Biochemist: The target is a Clostridium protein containing an RNA polymerase sigma factor 70 region 4 type 2 domain: MYTFSELNCLISIEVKNILKVLNELKETYKSLLIFKYEMNLSYKEISLFLGMDENMVKTYLYRARNKFKEEWRLFNEKSRR

The starting antibody Fv, with heavy (HC) and light (LC) chains each numbered sequentially, is: VH: EVQLVQSGAEVKKPGASVKVSCKASGYTFTSYSMHWVRQAPGQGLEWIGGIIPDDGETYYRRKFQGRVTMTADTSTSTVYMELSSLRSEDTAVYYCARRPPIGQGSGSALAYWGQGTLVTVSS VL: DVQVTQSPSSLSASVGDRVTITCRSSQSLLDDDGINLLSWYLHKPGKAPQLLIYDASNRASGVPDRFSGSGSGTDFTLTISSLQPEDFATYYCLQYGPYSYTFGQGTKVEIK

Here is the predicted structure of the unmutated complex.
Amino acid sequence: MYTFSELNCLISIEVKNILKVLNELKETYKSLLIFKYEMNLSYKEISLFLGMDENMVKTYLYRARNKFKEEWRLFNEKSRR
Amino acid sequence: EVQLVQSGAEVKKPGASVKVSCKASGYTFTSYSMHWVRQAPGQGLEWIGGIIPDDGETYYRRKFQGRVTMTADTSTSTVYMELSSLRSEDTAVYYCARRPPIGQGSGSALAYWGQGTLVTVSS
Amino acid sequence: DVQVTQSPSSLSASVGDRVTITCRSSQSLLDDDGINLLSWYLHKPGKAPQLLIYDASNRASGVPDRFSGSGSGTDFTLTISSLQPEDFATYYCLQYGPYSYTFGQGTKVEIK
């Protein structure tokens, strides 16, 4: 699960690097992460927007978070900052 | 108006497989996950797993991983659950179930249930 | 995996009694939106389970107001304020976190 504190830390450190990693994701995953964590939409609101049940929204967000974490880890390992 | 209609009772030998169907109507099939729950005689309810018909992704209780396969056919609005390597303890009534309408329960449980399918595994 | 334990396993009560059933989860059931992912079901032999309470405290459509749910995090309670003859059944809680669902073992409510 992505915590608010993790997103805030990423944004405050390197906004341009966050955008690079987001752009490596499928458009649906990027949109879901923005909906949930940037726009602070509830699972219910996302469910209504997308016309899918809330369990499906949660599953897709789980995939999106894990993919972002994987890409961020790879980016961070290549960078010794 | 939501209806979940399951296939009929089955009698199987130990070691065989069974495939139970659940035909859905009255809603947009690909917008809701479908779940399977069973109850063995004298036992409680047990969640088996679920499927997201939109992309066919499944999630199974660990106890059933390796023995259960769930599939969805969007052209017939039907979900299937296949359980292999049957044992006598798999004798149960098997239910398919769906969550409440979109917007009527955040992360909610199972509101619509099929009529149940008795599977008997006898030696 | 999330474990869910009900108490008691069975009870006997009379029509008109207040009945309380508890459900304890091994992990907090609050999601990111502050919603408790726990529901309560009534199950009678030969019938499909019936949803009574979702998200810990919300009554499902058509459920009498004598049924109420409460609790948050790990501890949850189903209360039947005045038991009716049609209420003897087995009751289950269900946690529905994003990765798996777990039923409690059930509470059989018998009328004396």

Structural biologist: Every structure and binding outcome here comes from prediction rather than measurement.

Biochemist: Does the first candidate, HC Ile52→Leu with HC Arg99→Asn, tend to improve or spoil binding?

Structural biologist: It improves predicted binding greatly. The starting design has no reliable placement on the target. Now HC Leu52, in CDR-H2, rests against target Met56, Thr59 and Tyr60, while HC Asn99, in CDR-H3, meets target Asp53. Leucine plausibly suits that largely nonpolar patch, and asparagine may fit where arginine is too long, but their contributions cannot be separated here. This becomes the parent, the design we build on and compare against.

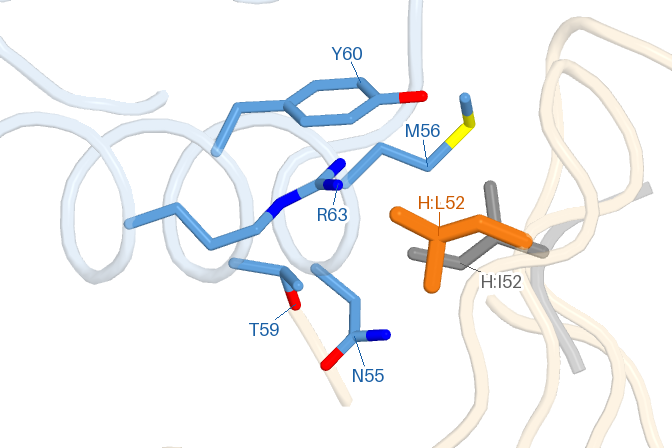
HC Ile52→Leu is shown near target Met56, Thr59 and Tyr60, with the old side chain gray, the new one orange and target residues blue. In every panel, a dashed line is a polar contact in that particular model; the text counts only contacts that most of the models share.

Biochemist: Will the target be bound less tightly after LC Asp33→Tyr?

Structural biologist: Yes, far less tightly in the prediction. In CDR-L1, the aspartate forms a salt bridge with target Lys36, lies against target Ser42 and Tyr43, and hydrogen-bonds to the latter's backbone. With tyrosine, no convincing complex emerges, suggesting that this site needs a compact, negative side chain. The parent stays.

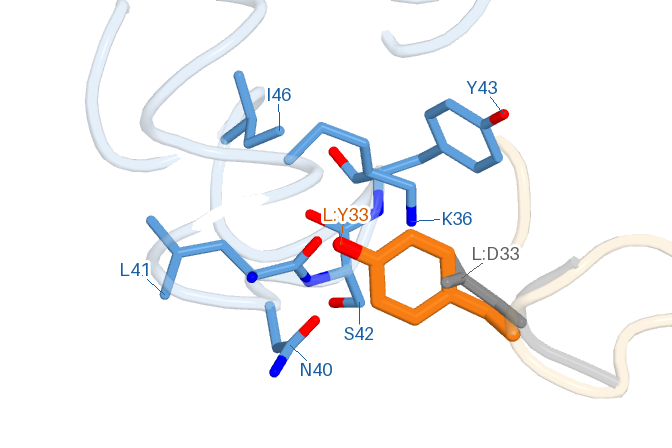
LC Asp33→Tyr is overlaid on the parent's pose beside target Lys36, Ser42 and Tyr43.

Biochemist: Gain, loss or no change from HC Tyr32→Phe with HC Ser33→Lys?

Structural biologist: A predicted loss, so neither is kept. In the parent, both CDR-H1 residues contact target Asp53, with the serine hydrogen-bonding to it and to target Asn55. Afterwards, the lysine contacts target Tyr62 instead, the phenylalanine only grazes that ring, and HC Ile102 leaves target Asp53. A long lysine may not fit the serine's polar niche, though either substitution could drive the shift.

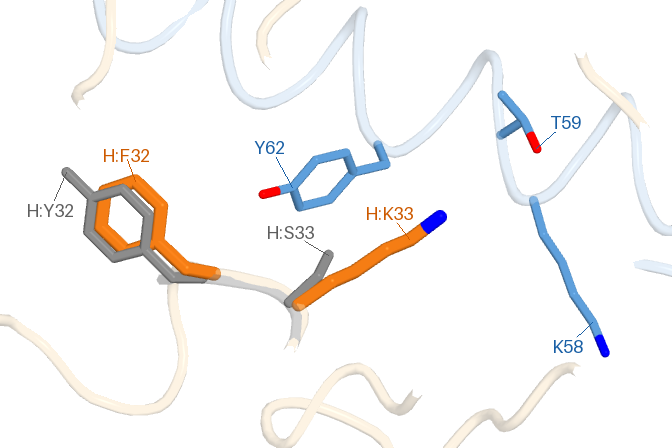
HC Tyr32→Phe and HC Ser33→Lys appear near target Lys58, Thr59 and Tyr62, with the parent overlaid on the new pose.

Biochemist: Does HC Asp55→Ile weaken or strengthen the grip?

Structural biologist: It weakens the modelled grip sharply, and the aspartate stays. This CDR-H2 residue sits against target Tyr60 and pairs with the charge of target Arg63. With isoleucine, the antibody has no dependable placement, perhaps because a branched hydrocarbon offers neither neighbour a polar partner.

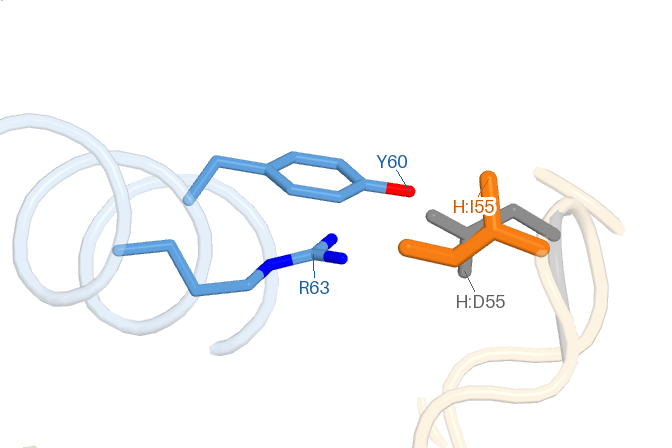
HC Asp55→Ile is overlaid on the parent's pose beside target Tyr60 and Arg63.

Biochemist: What verdict would you give LC Tyr101→Ser?

Structural biologist: Neutral; predicted binding is about flat. The CDR-L3 tyrosine hydrogen-bonds to target Asn55, whereas serine makes no consistent contact. That bond appears dispensable, possibly because HC Ser33 also engages the same asparagine. The parent keeps its tyrosine.

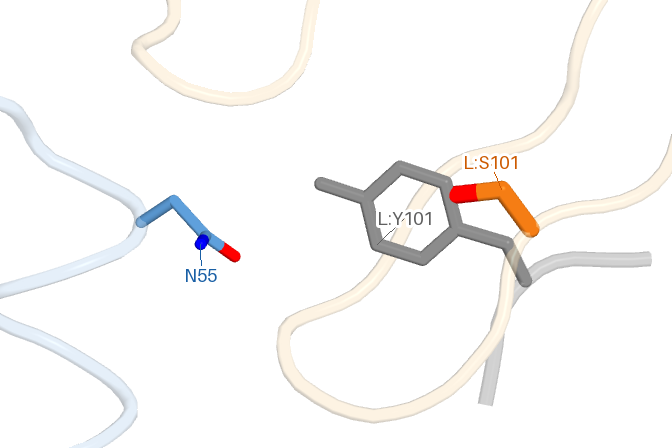
LC Tyr101→Ser is shown with target Asn55.

Biochemist: Does HC Asp54→Leu with LC Leu37→Asn improve or spoil binding?

Structural biologist: It is predicted to improve it, and both join the parent. HC Leu54, in CDR-H2, gives up the aspartate's hydrogen bond to target Tyr60 but still touches target Met56. In CDR-L1, LC Asn37 hydrogen-bonds to target Lys58, which leucine only brushed. Elsewhere, target Arg63 loses its salt bridge with HC Asp55 and gains a backbone hydrogen bond from HC Thr58, while LC Pro98 meets target Tyr62. Both substitutions seem to match their neighbours better, nonpolar beside methionine and polar beside lysine, but neither can be credited alone.

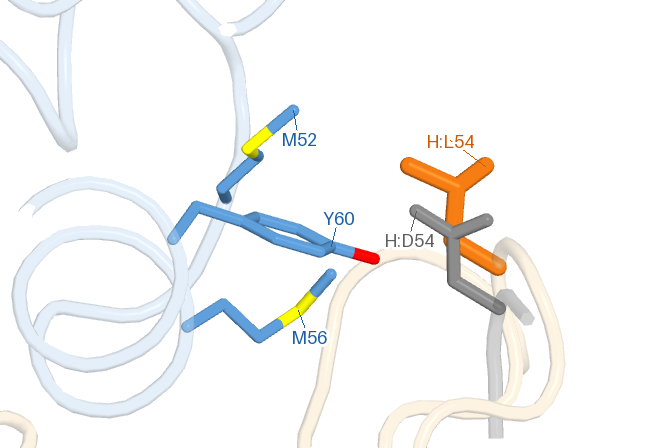
HC Asp54→Leu is shown with target Met52, Met56 and Tyr60.

Biochemist: Is the target held less tightly after LC Tyr99→Glu?

Structural biologist: No, more tightly, as modelled. Either residue at this CDR-L3 position lies against target Thr59, Tyr62 and Arg63, but glutamate turns a hydrogen bond with that arginine into a salt bridge. The charge pairing probably outweighs a lost contact between LC Pro98 and target Lys58. This candidate becomes the parent.

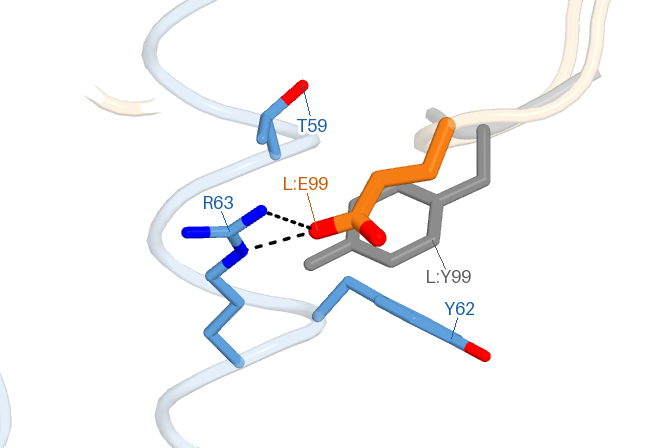
LC Tyr99→Glu is shown with target Thr59, Tyr62 and Arg63.

Biochemist: Gain, loss or no change from LC Glu99→Tyr with LC Tyr101→Arg?

Structural biologist: A computed loss, leaving the parent in place. LC Tyr99 touches target Thr59 and Tyr62 but lacks the bridge to target Arg63. LC Arg101 preserves the hydrogen bond to target Asn55, although HC Asn99 loses contact there. Removing the glutamate could be explanation enough, so this says little about the new arginine.

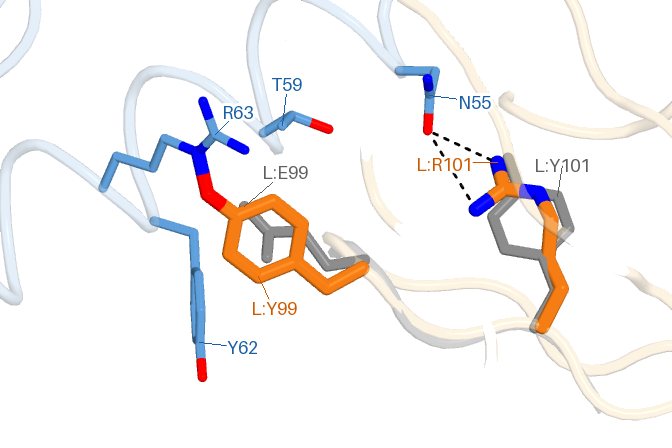
LC Glu99→Tyr and LC Tyr101→Arg are shown with target Asn55, Thr59, Tyr62 and Arg63.

Biochemist: Do HC Asn99→Tyr and HC Gly107→Lys weaken or strengthen the grip?

Structural biologist: They weaken the predicted grip greatly, and both are dropped. In CDR-H3, the asparagine nestles against target Asp53 and Asn55, which tyrosine hardly touches. The glycine skims target Glu54, while lysine finds no lasting partner. HC Ser33 and HC Ser108 each lose a contact with target Asn55, HC Leu54 moves from target Met56 to Tyr60, and HC Asp55 and HC Glu57 gain salt bridges with target Lys26. Added bulk may be displacing the heavy chain.

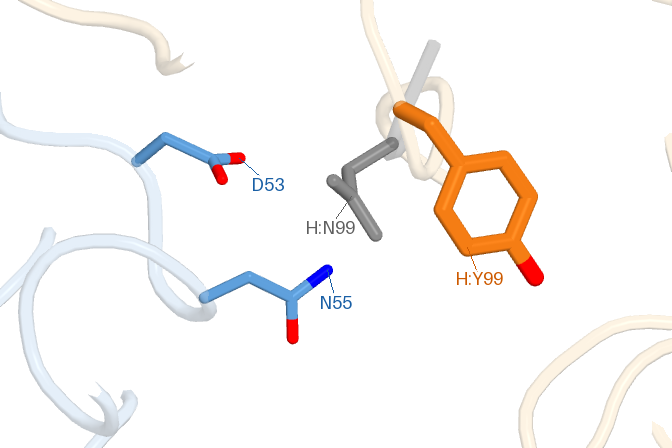
HC Asn99→Tyr is shown with target Asp53 and Asn55.

Biochemist: What is your verdict on HC Asn99→Arg with LC Glu99→Tyr?

Structural biologist: Unfavourable; expected binding falls steeply, so the parent stands. The asparagine contacts target Asp53 and Asn55, and the glutamate bridges to target Arg63, but their replacements yield no trustworthy complex. The previous parent carries LC Tyr99 and still docks, which implicates HC Arg99. Its size may be a problem despite the acidic neighbour.

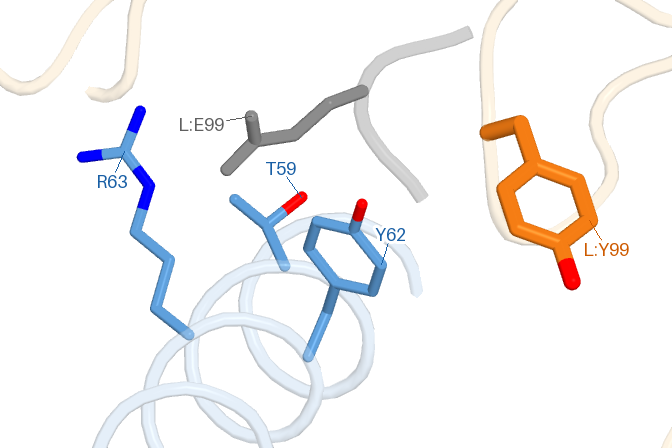
LC Glu99→Tyr is overlaid on the parent's pose beside target Thr59, Tyr62 and Arg63.

Biochemist: Does HC Leu52→Phe with HC Asn99→Val tend to improve or spoil binding?

Structural biologist: It tends to spoil it in the prediction, and neither carries forward. Phenylalanine touches the same three target residues as leucine, while valine keeps target Asp53 but loses Asn55. HC Tyr59 and LC Glu99 both lose target Thr59, although new contacts appear, including a hydrogen bond from HC His35 to target Asn55. The larger ring, the lost amide or both may disturb the fit.

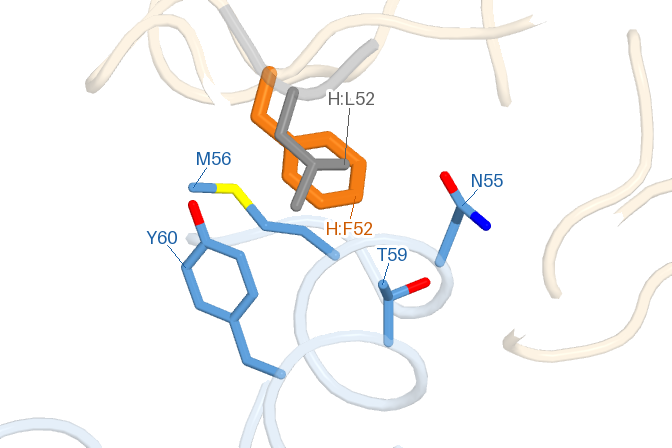
HC Leu52→Phe is shown with target Met56, Thr59 and Tyr60.

Biochemist: Will binding be looser after HC Leu52→Glu with LC Asn37→Asp?

Structural biologist: Yes, it is predicted to be much looser, so the parent is unchanged. The glutamate keeps target Met56 and Tyr60 and hydrogen-bonds to target Asn55, but loses Thr59. The aspartate converts a hydrogen bond with target Lys58 into a salt bridge. Meanwhile, LC Glu99 no longer lies snugly against target Thr59 and Arg63. Burying a charge in the leucine's nonpolar patch may be costly, though that substitution is not isolated.

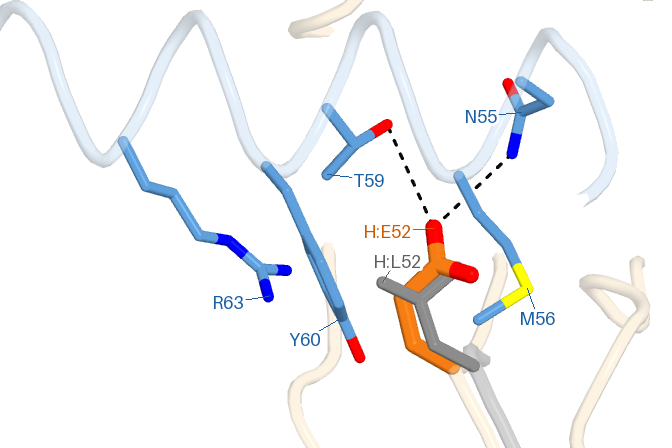
HC Leu52→Glu is shown with target Asn55, Met56, Thr59 and Tyr60.

Biochemist: Gain, loss or no change from HC Tyr32→Trp with HC Ser108→Arg?

Structural biologist: A large predicted loss, and neither is retained. Tryptophan keeps the tyrosine's contact with target Asp53. In CDR-H3, the serine hydrogen-bonds to the backbone of target Asn55; arginine still bonds to that residue but extends to target Glu54 and Lys58, bringing two positive charges together. HC Tyr59 and LC Glu99 again lose target Thr59. Repulsion and crowding are plausible causes, and the tryptophan may contribute.

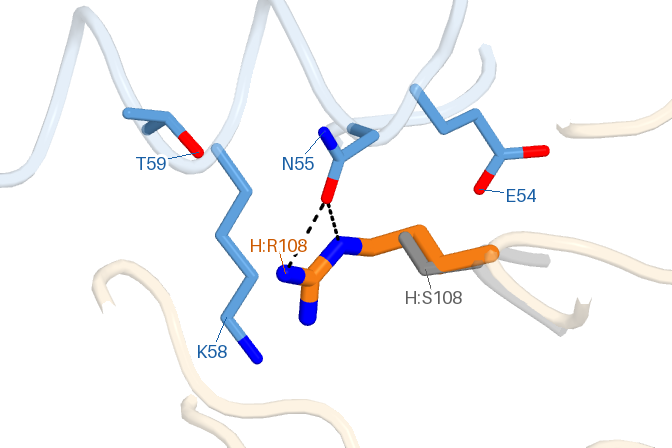
HC Ser108→Arg is shown with target Glu54, Asn55 and Lys58.

Biochemist: Does HC Ser33→Asn with LC Asn37→Asp weaken or strengthen the grip?

Structural biologist: It weakens the computed grip, so the parent remains. HC Asn33 keeps the backbone hydrogen bond to target Asp53 and a bond to target Asn55, and reaches target Met56, but lacks the serine's side-chain bond to that aspartate. HC Ser108 also loses its bond to the target backbone. LC Asp37 again pairs with target Lys58, and new hydrogen bonds form elsewhere, apparently without compensating. Either substitution could be responsible.

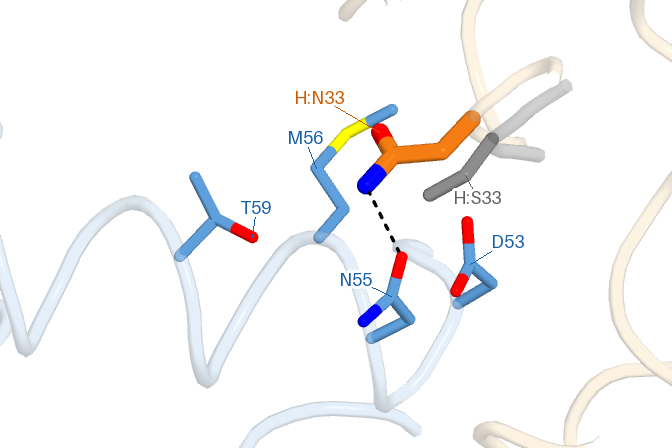
HC Ser33→Asn is shown with target Asp53, Asn55 and Met56.

Biochemist: What verdict does LC Glu99→Gly get?

Structural biologist: Unfavourable; predicted binding goes down, and the glutamate stays. Glycine has no side chain to reach target Thr59 and Tyr62 or pair with target Arg63. Target Asn55 also loses HC Asn99 while settling against LC Tyr101. With tyrosine and glycine both trailing glutamate, the negative charge looks useful here.

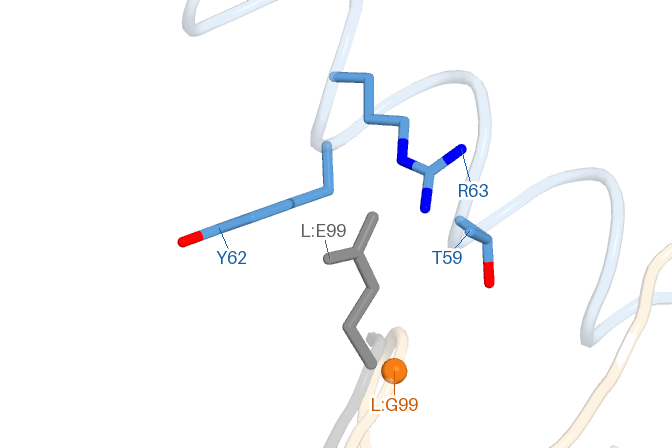
LC Glu99→Gly is shown with target Thr59, Tyr62 and Arg63.

Biochemist: Does HC Asp55→Ile with HC Gly107→Tyr improve or spoil binding?

Structural biologist: It spoils predicted binding severely, and neither is adopted. In this parent, the aspartate hydrogen-bonds to target Tyr60 and the glycine lightly touches target Glu54. The candidate cannot be placed reliably, so there are no new contacts to interpret. HC Asp55→Ile alone has the same effect in an earlier parent, leaving the tyrosine's role unknown.

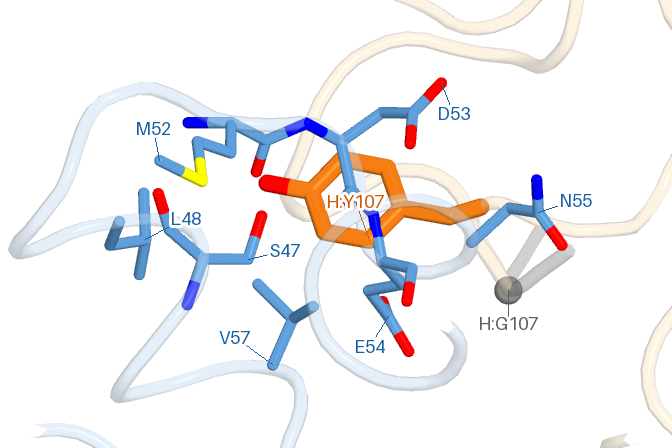
HC Gly107→Tyr is overlaid on the parent's pose near target Asp53, Glu54 and Asn55.

Biochemist: Which design ranks highest overall?

Structural biologist: The one carrying HC Ile52→Leu, HC Asp54→Leu, HC Arg99→Asn, LC Leu37→Asn and LC Tyr99→Glu. Its predicted binding is far better than the start's, although confidence in the interface is only moderate. Its sequence is: VH: EVQLVQSGAEVKKPGASVKVSCKASGYTFTSYSMHWVRQAPGQGLEWIGGILPLDGETYYRRKFQGRVTMTADTSTSTVYMELSSLRSEDTAVYYCARNPPIGQGSGSALAYWGQGTLVTVSS VL: DVQVTQSPSSLSASVGDRVTITCRSSQSLLDDDGINNLSWYLHKPGKAPQLLIYDASNRASGVPDRFSGSGSGTDFTLTISSLQPEDFATYYCLQYGPESYTFGQGTKVEIK

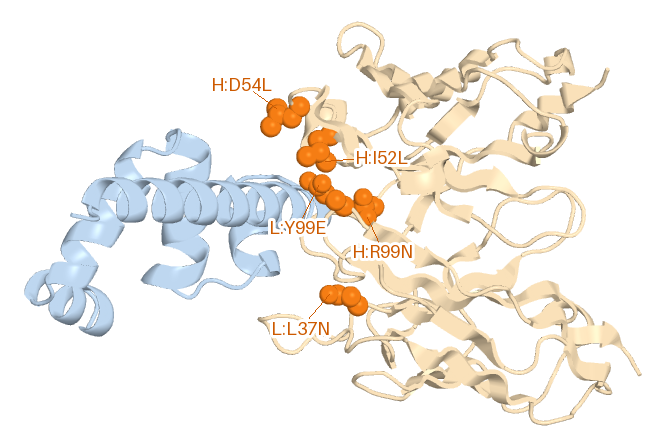
The whole complex shows the target in pale blue and the binder in pale orange, with side chains that differ from the start as orange spheres.

Biochemist: What does this target want from a binder?

Structural biologist: The predictions favour small polar residues around target Asp53 and Asn55, namely HC Ser33, HC Asn99 and HC Ser108, with HC Ile102 covering target Leu48 and Met52 nearby. They favour leucines at HC 52 and HC 54 against target Met56, aspartate at HC 55 beside target Tyr60, and asparagine at LC 37 facing target Lys58. Acidic side chains meet the target's positive charges: LC Asp33 pairs with Lys36, LC Asp31 with Lys58, and both LC Glu99 and HC Glu57 with Arg63. LC Tyr101 appears more negotiable.

They disfavour trading LC Asp33, HC Asp55 or LC Glu99 for the uncharged residues tried. Paired substitutions also suggest avoiding larger residues at HC 33, 99, 107 and 108, and a ring or charge at HC 52. An extra salt bridge does not guarantee better predicted binding when the surrounding fit suffers.